The target is a tail fiber assembly protein from the Rhizobium/Agrobacterium group.

Target sequence: MKSALVKNGAIDTISFEPQKKPWIDVADDVFAGFVKDGTGWKAPPSEPVAVDDYQHAIQRLVDEKASARRYNSGDALASYVASTVPAWKAEAEAFVAWRDAVWQYAYAELAKVQAEARDQPSIADFLLELPEIVWPNS

Starting binder sequence: MNLLAGMSNVARAFYRRAEEYFDRGQEAGGEENRRKFDRVLRVAREFLSPRDRELFERAVAYRRALAQ

All structures here are models, and every effect on binding is a computed estimate that no experiment has tested.

## Design 1: D23Q, R39I, F47Y

Binder D23 has no steady partner. In the binder's third helix, R39 hydrogen-bonds to the backbone of target L128 and L130 and forms a salt bridge with E132, while F47 rests against target A57, R60, L61 and L127.

The design comes out far behind the starting binder in the prediction, so the start remains the incumbent. Q23 grazes target D28, I39 only brushes L128, and Y47 loses L61. Isoleucine cannot supply arginine's polar bonds, a plausible cost, though the swaps are not separated.

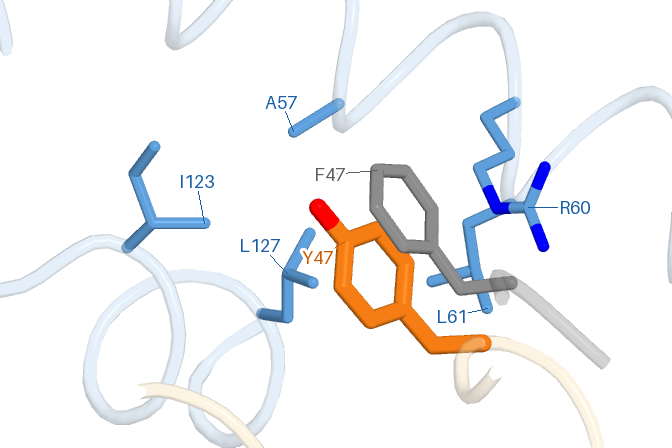
F47Y among target A57, R60, L61, I123 and L127, with the old side chain gray, the new one orange and target residues blue. Each close-up shows one of several predicted models, with close polar atoms joined by dashes; the description keeps to bonds found in a majority of the models.

## Design 2: R17S, E27A, R63F

Binder R17, in the second helix, pairs with target D125 and leans on L128. Loop residue E27 has no steady contact, and R63, in the fourth helix, lies against target F16.

This design scores far below the incumbent. The model cannot place it reliably, so its new contacts are unknown. Serine is short and uncharged, and losing the salt bridge may contribute.

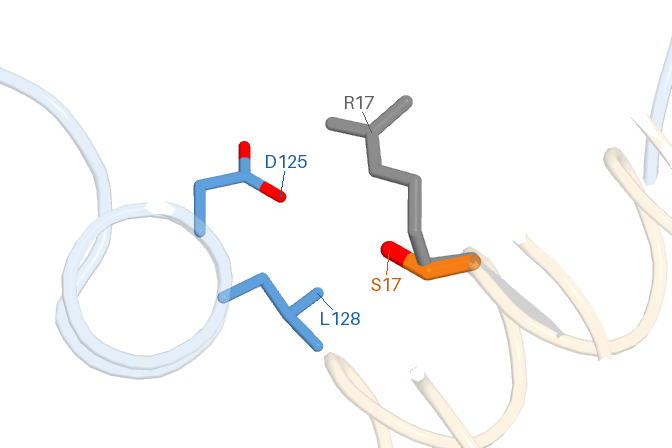
R17S, overlaid on the earlier pose, beside target D125 and L128.

## Design 3: F14P

The ring of binder F14, in the second helix, covers target A124, L127 and L128.

With proline here, the prediction puts the design far behind, and no dependable binding arrangement emerges. The likely damage is twofold: a large hydrophobic surface disappears, and proline, lacking a backbone NH, disrupts the helix.

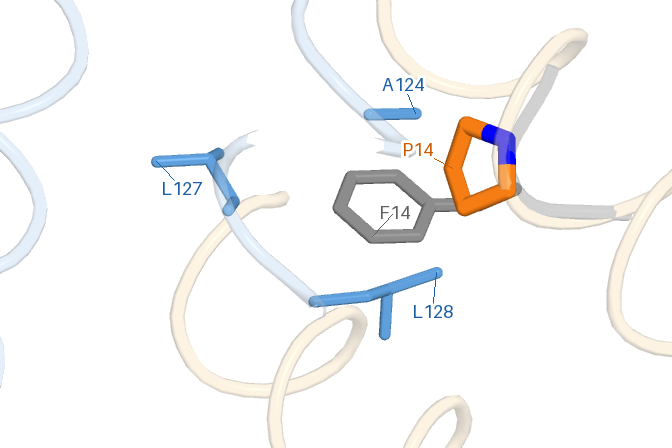
F14P, overlaid on the earlier pose, beside target A124, L127 and L128.

## Design 4: N9Y, R24L, E46Y

Binder N9 skims target E47, and R24 has no regular partner. E46, in the third helix, makes a salt bridge with target K65.

Together the swaps score far below the incumbent, and the binder's placement is uncertain. Trading a charge pair for a bulky neutral ring could matter, but so could either other swap.

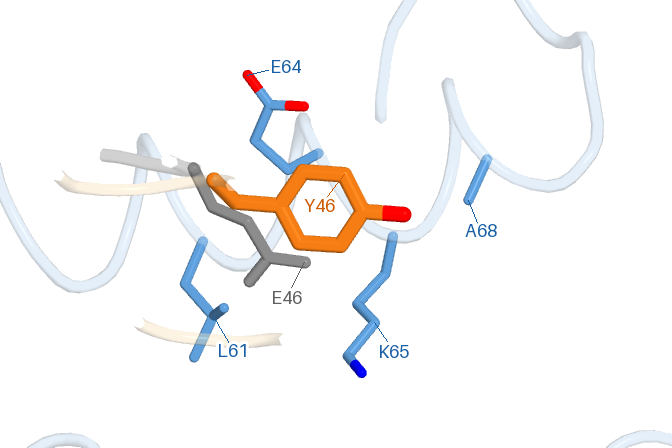
E46Y near target L61, E64, K65 and A68.

## Design 5: A13E

Binder A13, in the second helix, makes only faint contact with target A124.

Glutamate comes out ahead in the prediction, and this design becomes the incumbent. E13 rests on target S122 and hydrogen-bonds to the backbone of I123 and A124. These residues begin a helix, where backbone NH groups lack their usual partners and the helix dipole favors negative charge. The carboxylate probably caps that helix, which alanine cannot do.

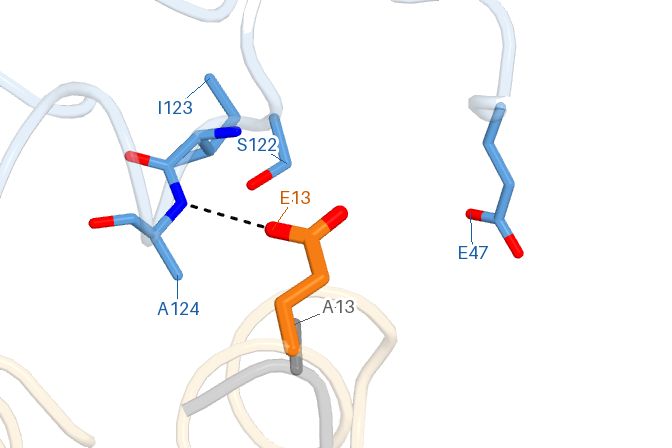
A13E with target E47, S122, I123 and A124.

## Design 6: E20R, E27A, R39M

Binder E20 lies against target F31, and E27 brushes F16 and D28. Binder R39 holds its bonds to target L128, L130 and E132.

The result falls far behind in the prediction. R20 scarcely reaches F31, A27 has no steady contact, and M39 keeps only the packing against L128. As in design 1, a hydrophobic replacement gives up the polar bonds, suggesting that arginine's charged tip matters, although both designs carry other swaps.

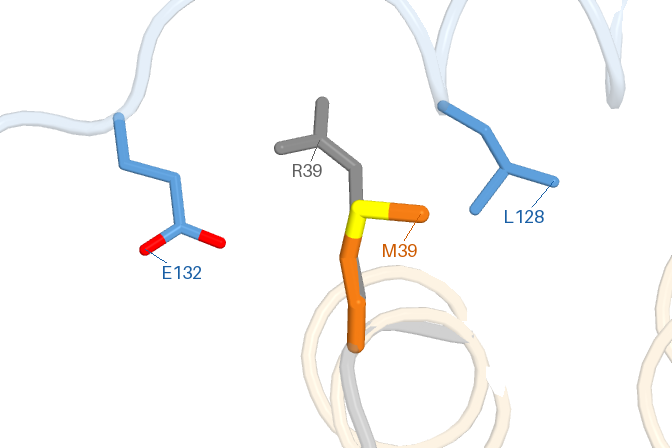
R39M near target L128 and E132, with the old binder overlaid on the new pose.

## Design 7: F47V

Binder F47 fills the patch formed by target A57, R60, L61 and L127, and its backbone hydrogen-bonds to R60.

Valine scores far below the incumbent. It keeps the backbone bond and touches L61 and L127, but no longer packs against A57 or R60. The binder shifts, and its V10 and R17 lose packing against the target. Hydrophobic character alone seems insufficient here: the side chain also needs reach.

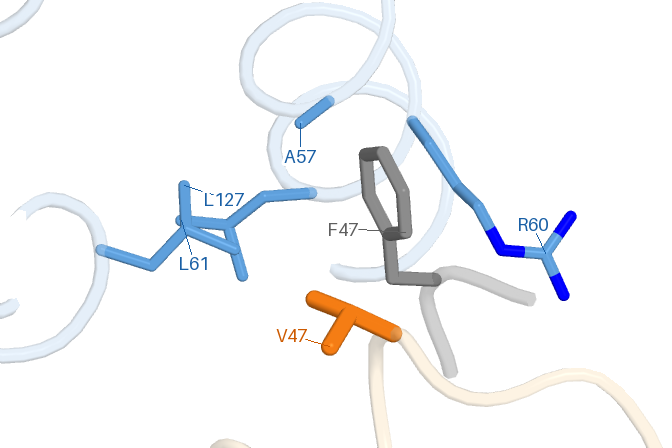
F47V among target A57, R60, L61 and L127.

## Design 8: N2H, D23S, E27Y

Binder N2, in the first helix, grazes target K7 and D12. Binder D23 sits against target I14 and F16, and E27 lightly touches F16 and D28.

The prediction is about level, and the incumbent stays. H2 has no steady partner, S23 skims target F16 and F31, and Y27 gains a hydrogen bond to D28. Gains and losses may cancel, or these contacts may count for little.

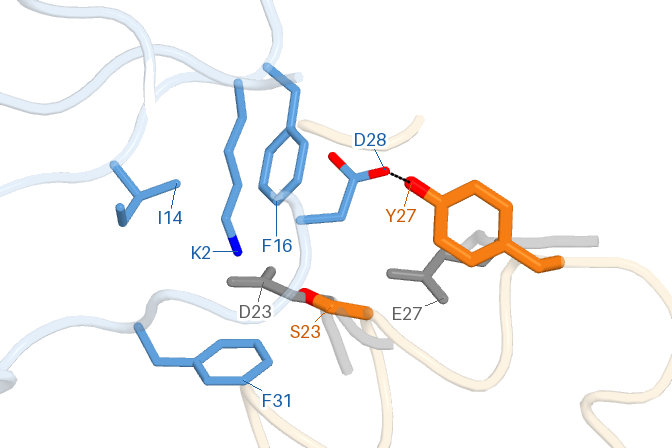
D23S and E27Y near target K2, I14, F16, D28 and F31.

## Design 9: R24N, E27M, Y62K

Binder R24 leans on target F31. E27 has its light contacts with target F16 and D28, and Y62, in the fourth helix, just reaches target T13.

This design scores about even with the incumbent, and the swaps are dropped. N24 and K62 find no steady partners, while M27 brushes D28. The old side chains apparently contribute little in this pose.

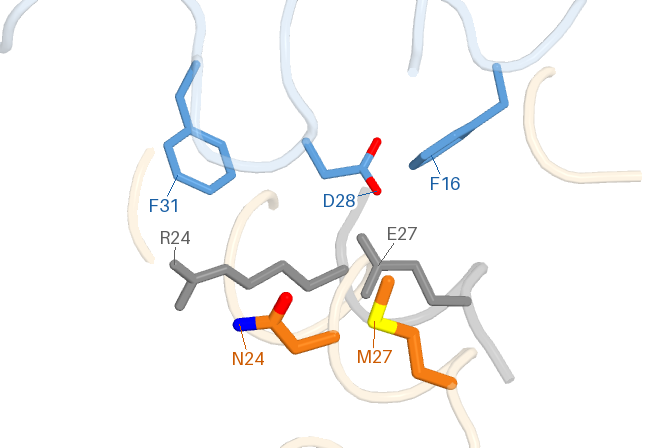
R24N and E27M near target F16, D28 and F31.

## Design 10: V10L, R16N, D23L

All of these sit in the binder's second helix. V10 contacts target I123 and A124, R16 grazes A32, and D23 lies against I14 and F16.

The combination scores above the incumbent and replaces it, keeping E13. L10 retains valine's partners, N16 hydrogen-bonds to the backbone of target A32, and L23 rests on D28 and D29. The pose shifts, letting binder M1 and N2 bond to the target around T13, S15 and E17, while binder F14 loses L127. Asparagine's amide suits an exposed backbone, and removing D23 may ease repulsion from the target's aspartates, but no swap can take the credit alone.

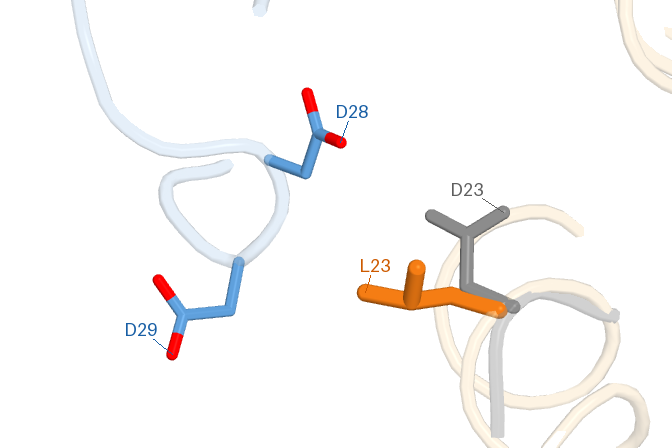
D23L beside target D28 and D29, with the old binder overlaid on the new pose.

## Design 11: M1R, G25A, Y62R

Binder M1 bonds through its backbone to target S15 and E17, and G25 has no steady contact. Binder Y62 now lies on target F16 and E17, hydrogen-bonding to the latter.

In the prediction this is roughly a tie, so design 10 stays. R1 and A25 have no regular partners, but R62 forms a salt bridge with target D12 and bonds to its backbone. As the binder shifts, its L4 meets target D12, A32 and G33, while N2 and L3 lose their bonds. One set of contacts seems to substitute for another.

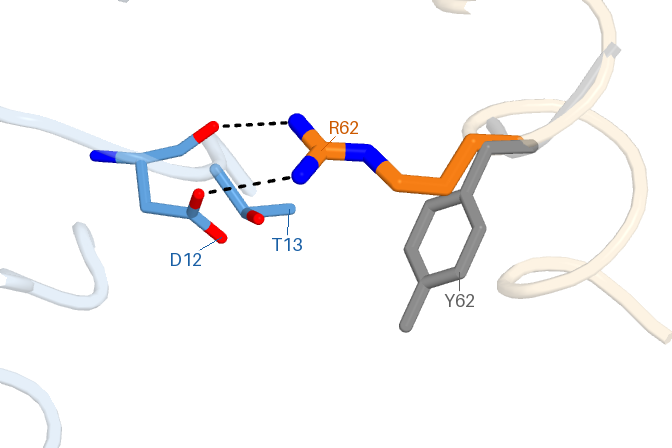
Y62R near target D12 and T13, with the old binder overlaid on the new pose.

## Design 12: Y15F, V43N, F47W

Binder Y15 skims target I14 and F16. In the third helix, V43 presses on target L128 and F47 occupies its patch around L61.

The design lands far behind in the prediction, without a trustworthy pose. Asparagine puts a polar group where valine met a leucine, and tryptophan may be too large for the patch. Either could contribute.

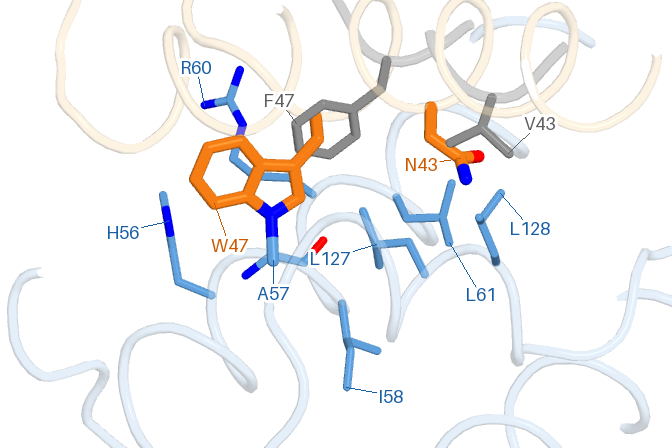
F47W and V43N with target H56, A57, I58, R60, L61, L127 and L128.

## Design 13: R12I, N16S, F47M

Binder R12 and N16 hydrogen-bond to the backbone of target D12 and A32, respectively. Binder F47 contacts target A57, R60, L61 and L127.

These swaps score below the incumbent. I12 loses its bond and only grazes target A32 and G33, whereas S16 preserves the bond to A32 and M47 reaches all of phenylalanine's partners. The pose moves, and binder M1 and N2 lose their bonds. Methionine's length may suit the patch better than valine's, but the accompanying swaps blur that comparison.

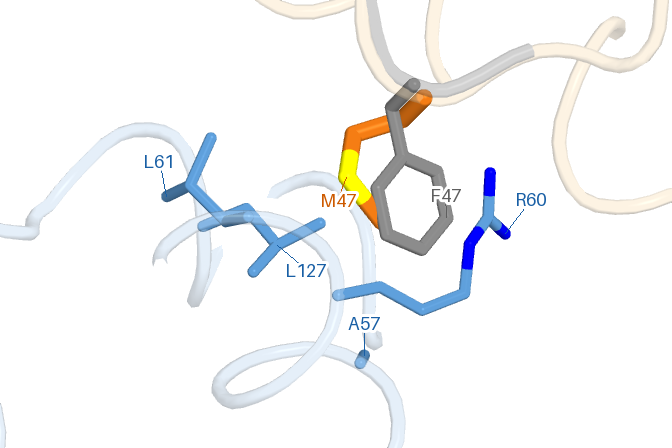
F47M among target A57, R60, L61 and L127, with the old binder overlaid on the new pose.

## Design 14: M1W, E20S, F47V

Binder M1 makes backbone bonds to target S15 and E17, E20 rests on target F31, and F47 spans the patch from target A57 to L127.

The prediction places this design far behind. W1 makes only glancing contacts, S20 still meets F31, and V47 again gives up packing on A57 and R60. Binder L3 and L4 also leave target I14. Given design 7, valine could well explain much of the drop.

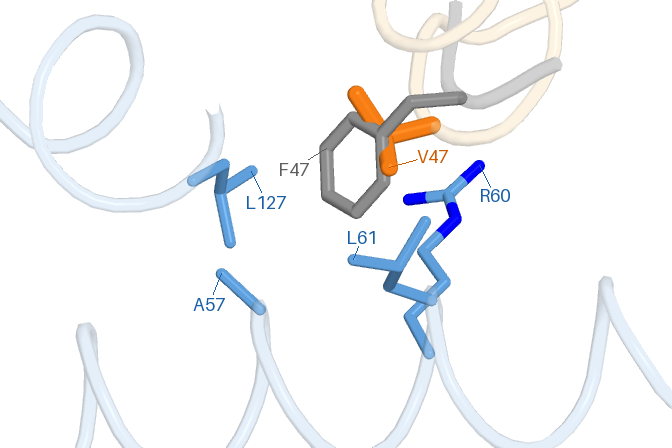
F47V with target A57, R60, L61 and L127.

## Design 15: M1H, N2H, L4D

At the binder's N-terminus, M1 bonds to target S15 and E17, N2 hydrogen-bonds to T13, and L4 packs against I14.

This trio scores far below the incumbent. H1 rests on E17 without the backbone bonds, H2 has no steady partner, and D4 barely reaches target D12. N2H appeared in the level design 8, though in an earlier pose. Replacing a leucine with a negative charge near a target aspartate is one plausible cost.

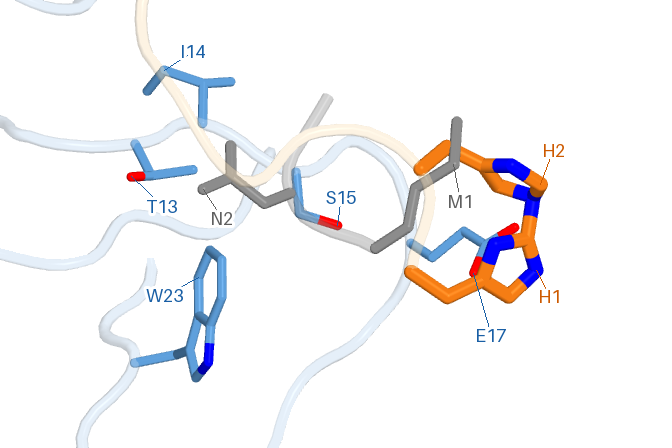
M1H and N2H near target T13, I14, S15, E17 and W23.

## Design 16: M1Q, L4I, F14I

Binder M1 bonds to target S15 and E17, L4 touches target I14, and F14 covers target A124 and L128.

The design comes out far behind in the prediction. Q1 hydrogen-bonds to E17, but binder I4 only skims target I14 and A32, and binder I14 merely grazes A124. Binder L3 loses its hold on the target strand too. Isoleucine branches close to the backbone and may lack the reach of the residues it replaces. Design 3 likewise points to a need for the F14 ring.

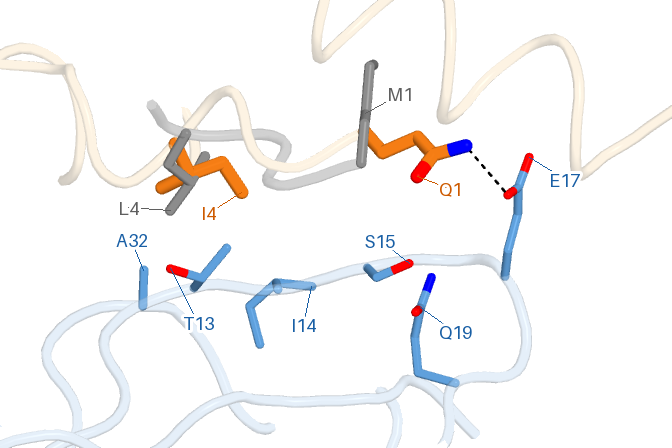
M1Q and L4I near target T13, I14, S15, E17, Q19 and A32.

## Design 17: L23E, S49A, Y62E

Binder L23 rests on target D28 and D29, loop residue S49 brushes target R60, and Y62 contacts target F16 and E17.

The score falls far below the incumbent's. E23 makes only faint contacts, A49 still brushes R60, and E62 has no steady partner. Binder M1 and L3 lose their backbone bonds as well. Both glutamates replace residues that lay against acidic target side chains, so repulsion is a reasonable guess.

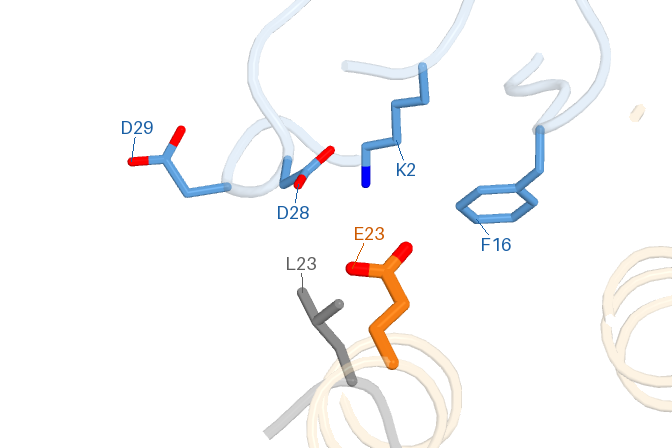
L23E near target K2, F16, D28 and D29.

## Design 18: L10V, G25A, Y62R

Binder L10 contacts target I123 and A124, G25 has no steady partner, and Y62 lies against target F16 and E17.

This design comes out ahead in the prediction and becomes the incumbent. The restored V10 touches I123, and R62 forms a salt bridge with target D12, despite sitting near the positive K7. A25 makes no steady contact but may stabilize its helix. The binder shifts, losing the M1 and N2 bonds while its L4 gains target D12 and A32 and its R12 gains P44. Design 11 shared G25A and Y62R yet only tied, so restoring V10 or retaining M1 apparently matters. The contacts do not reveal which.

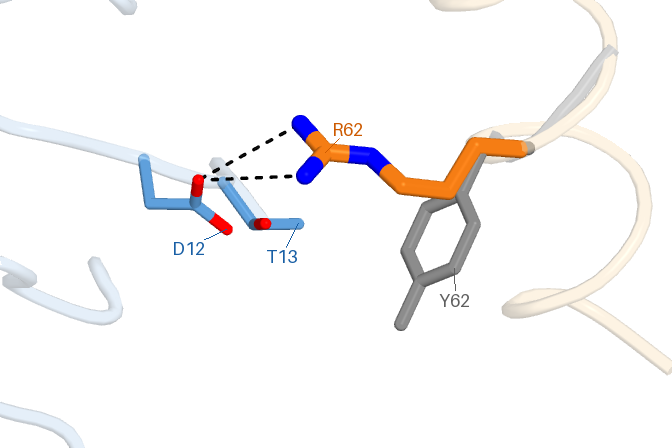
Y62R near target D12 and T13, with the old binder overlaid on the new pose.

## Design 19: E27L

Binder E27, in a loop, lightly touches target F16.

Leucine scores below the incumbent and is not kept. L27 packs against F16, while binder L4 loses target D12. The contacts do not clearly explain the decline, but they show that added hydrophobic contact need not improve a prediction.

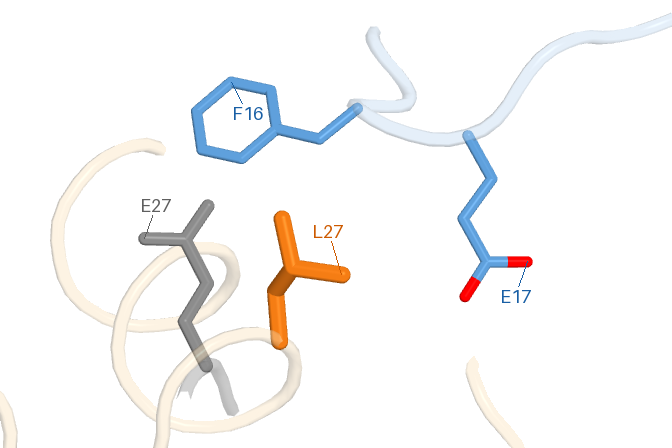
E27L beside target F16 and E17.

## What the target wants

Design 18 is the best overall. It carries A13E, R16N, D23L, G25A and Y62R, scores far above the start, and has a confidently predicted interface.

Final binder sequence: MNLLAGMSNVAREFYNRAEEYFLRAQEAGGEENRRKFDRVLRVAREFLSPRDRELFERAVARRRALAQ

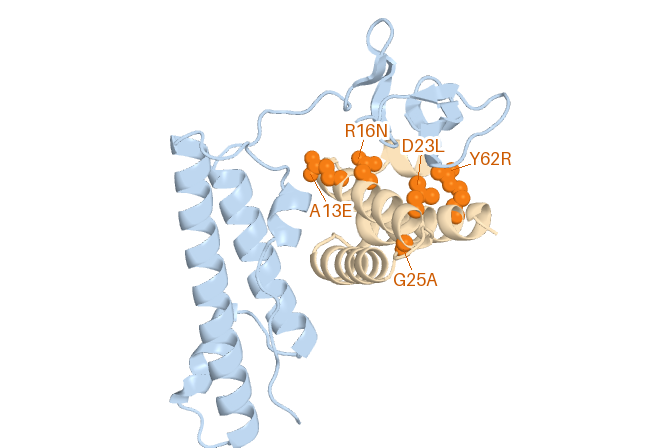
The final complex, with the target pale blue, the binder pale orange and side chains that differ from the start as orange spheres.

The predictions favor a hydrophobic center, with phenylalanine at binder position 47 against target A57, R60, L61 and L127, and at position 14 against target A124, L127 and L128. Binder V40 and V43 add cover over L128.

Around this center, they favor glutamate at binder position 13 to meet the backbone at the start of the target helix, the only gain traced to a single swap. They also support keeping binder R39 for the target's L128 and L130 backbone and E132, R17 for target D125, and E46 for target K65, though these were changed only in combinations. Binder R42 also pairs with E132 but was never varied.

Along the target's strands and nearby loops, the pose is more variable and the evidence less direct. The best model has a hydrogen-bonding N16 at the backbone of target A32, R62 paired with target D12, L4 against target A32 and G33, and L23 now against target I14 and F16.

The predictions argue against shrinking either phenylalanine, putting proline in the second helix, replacing R39 with a hydrophobic residue, or placing leucine at binder position 27. More tentatively, they disfavor a polar residue at binder position 43 and acidic side chains at 4, 23 and 62, near the target's own acidic residues.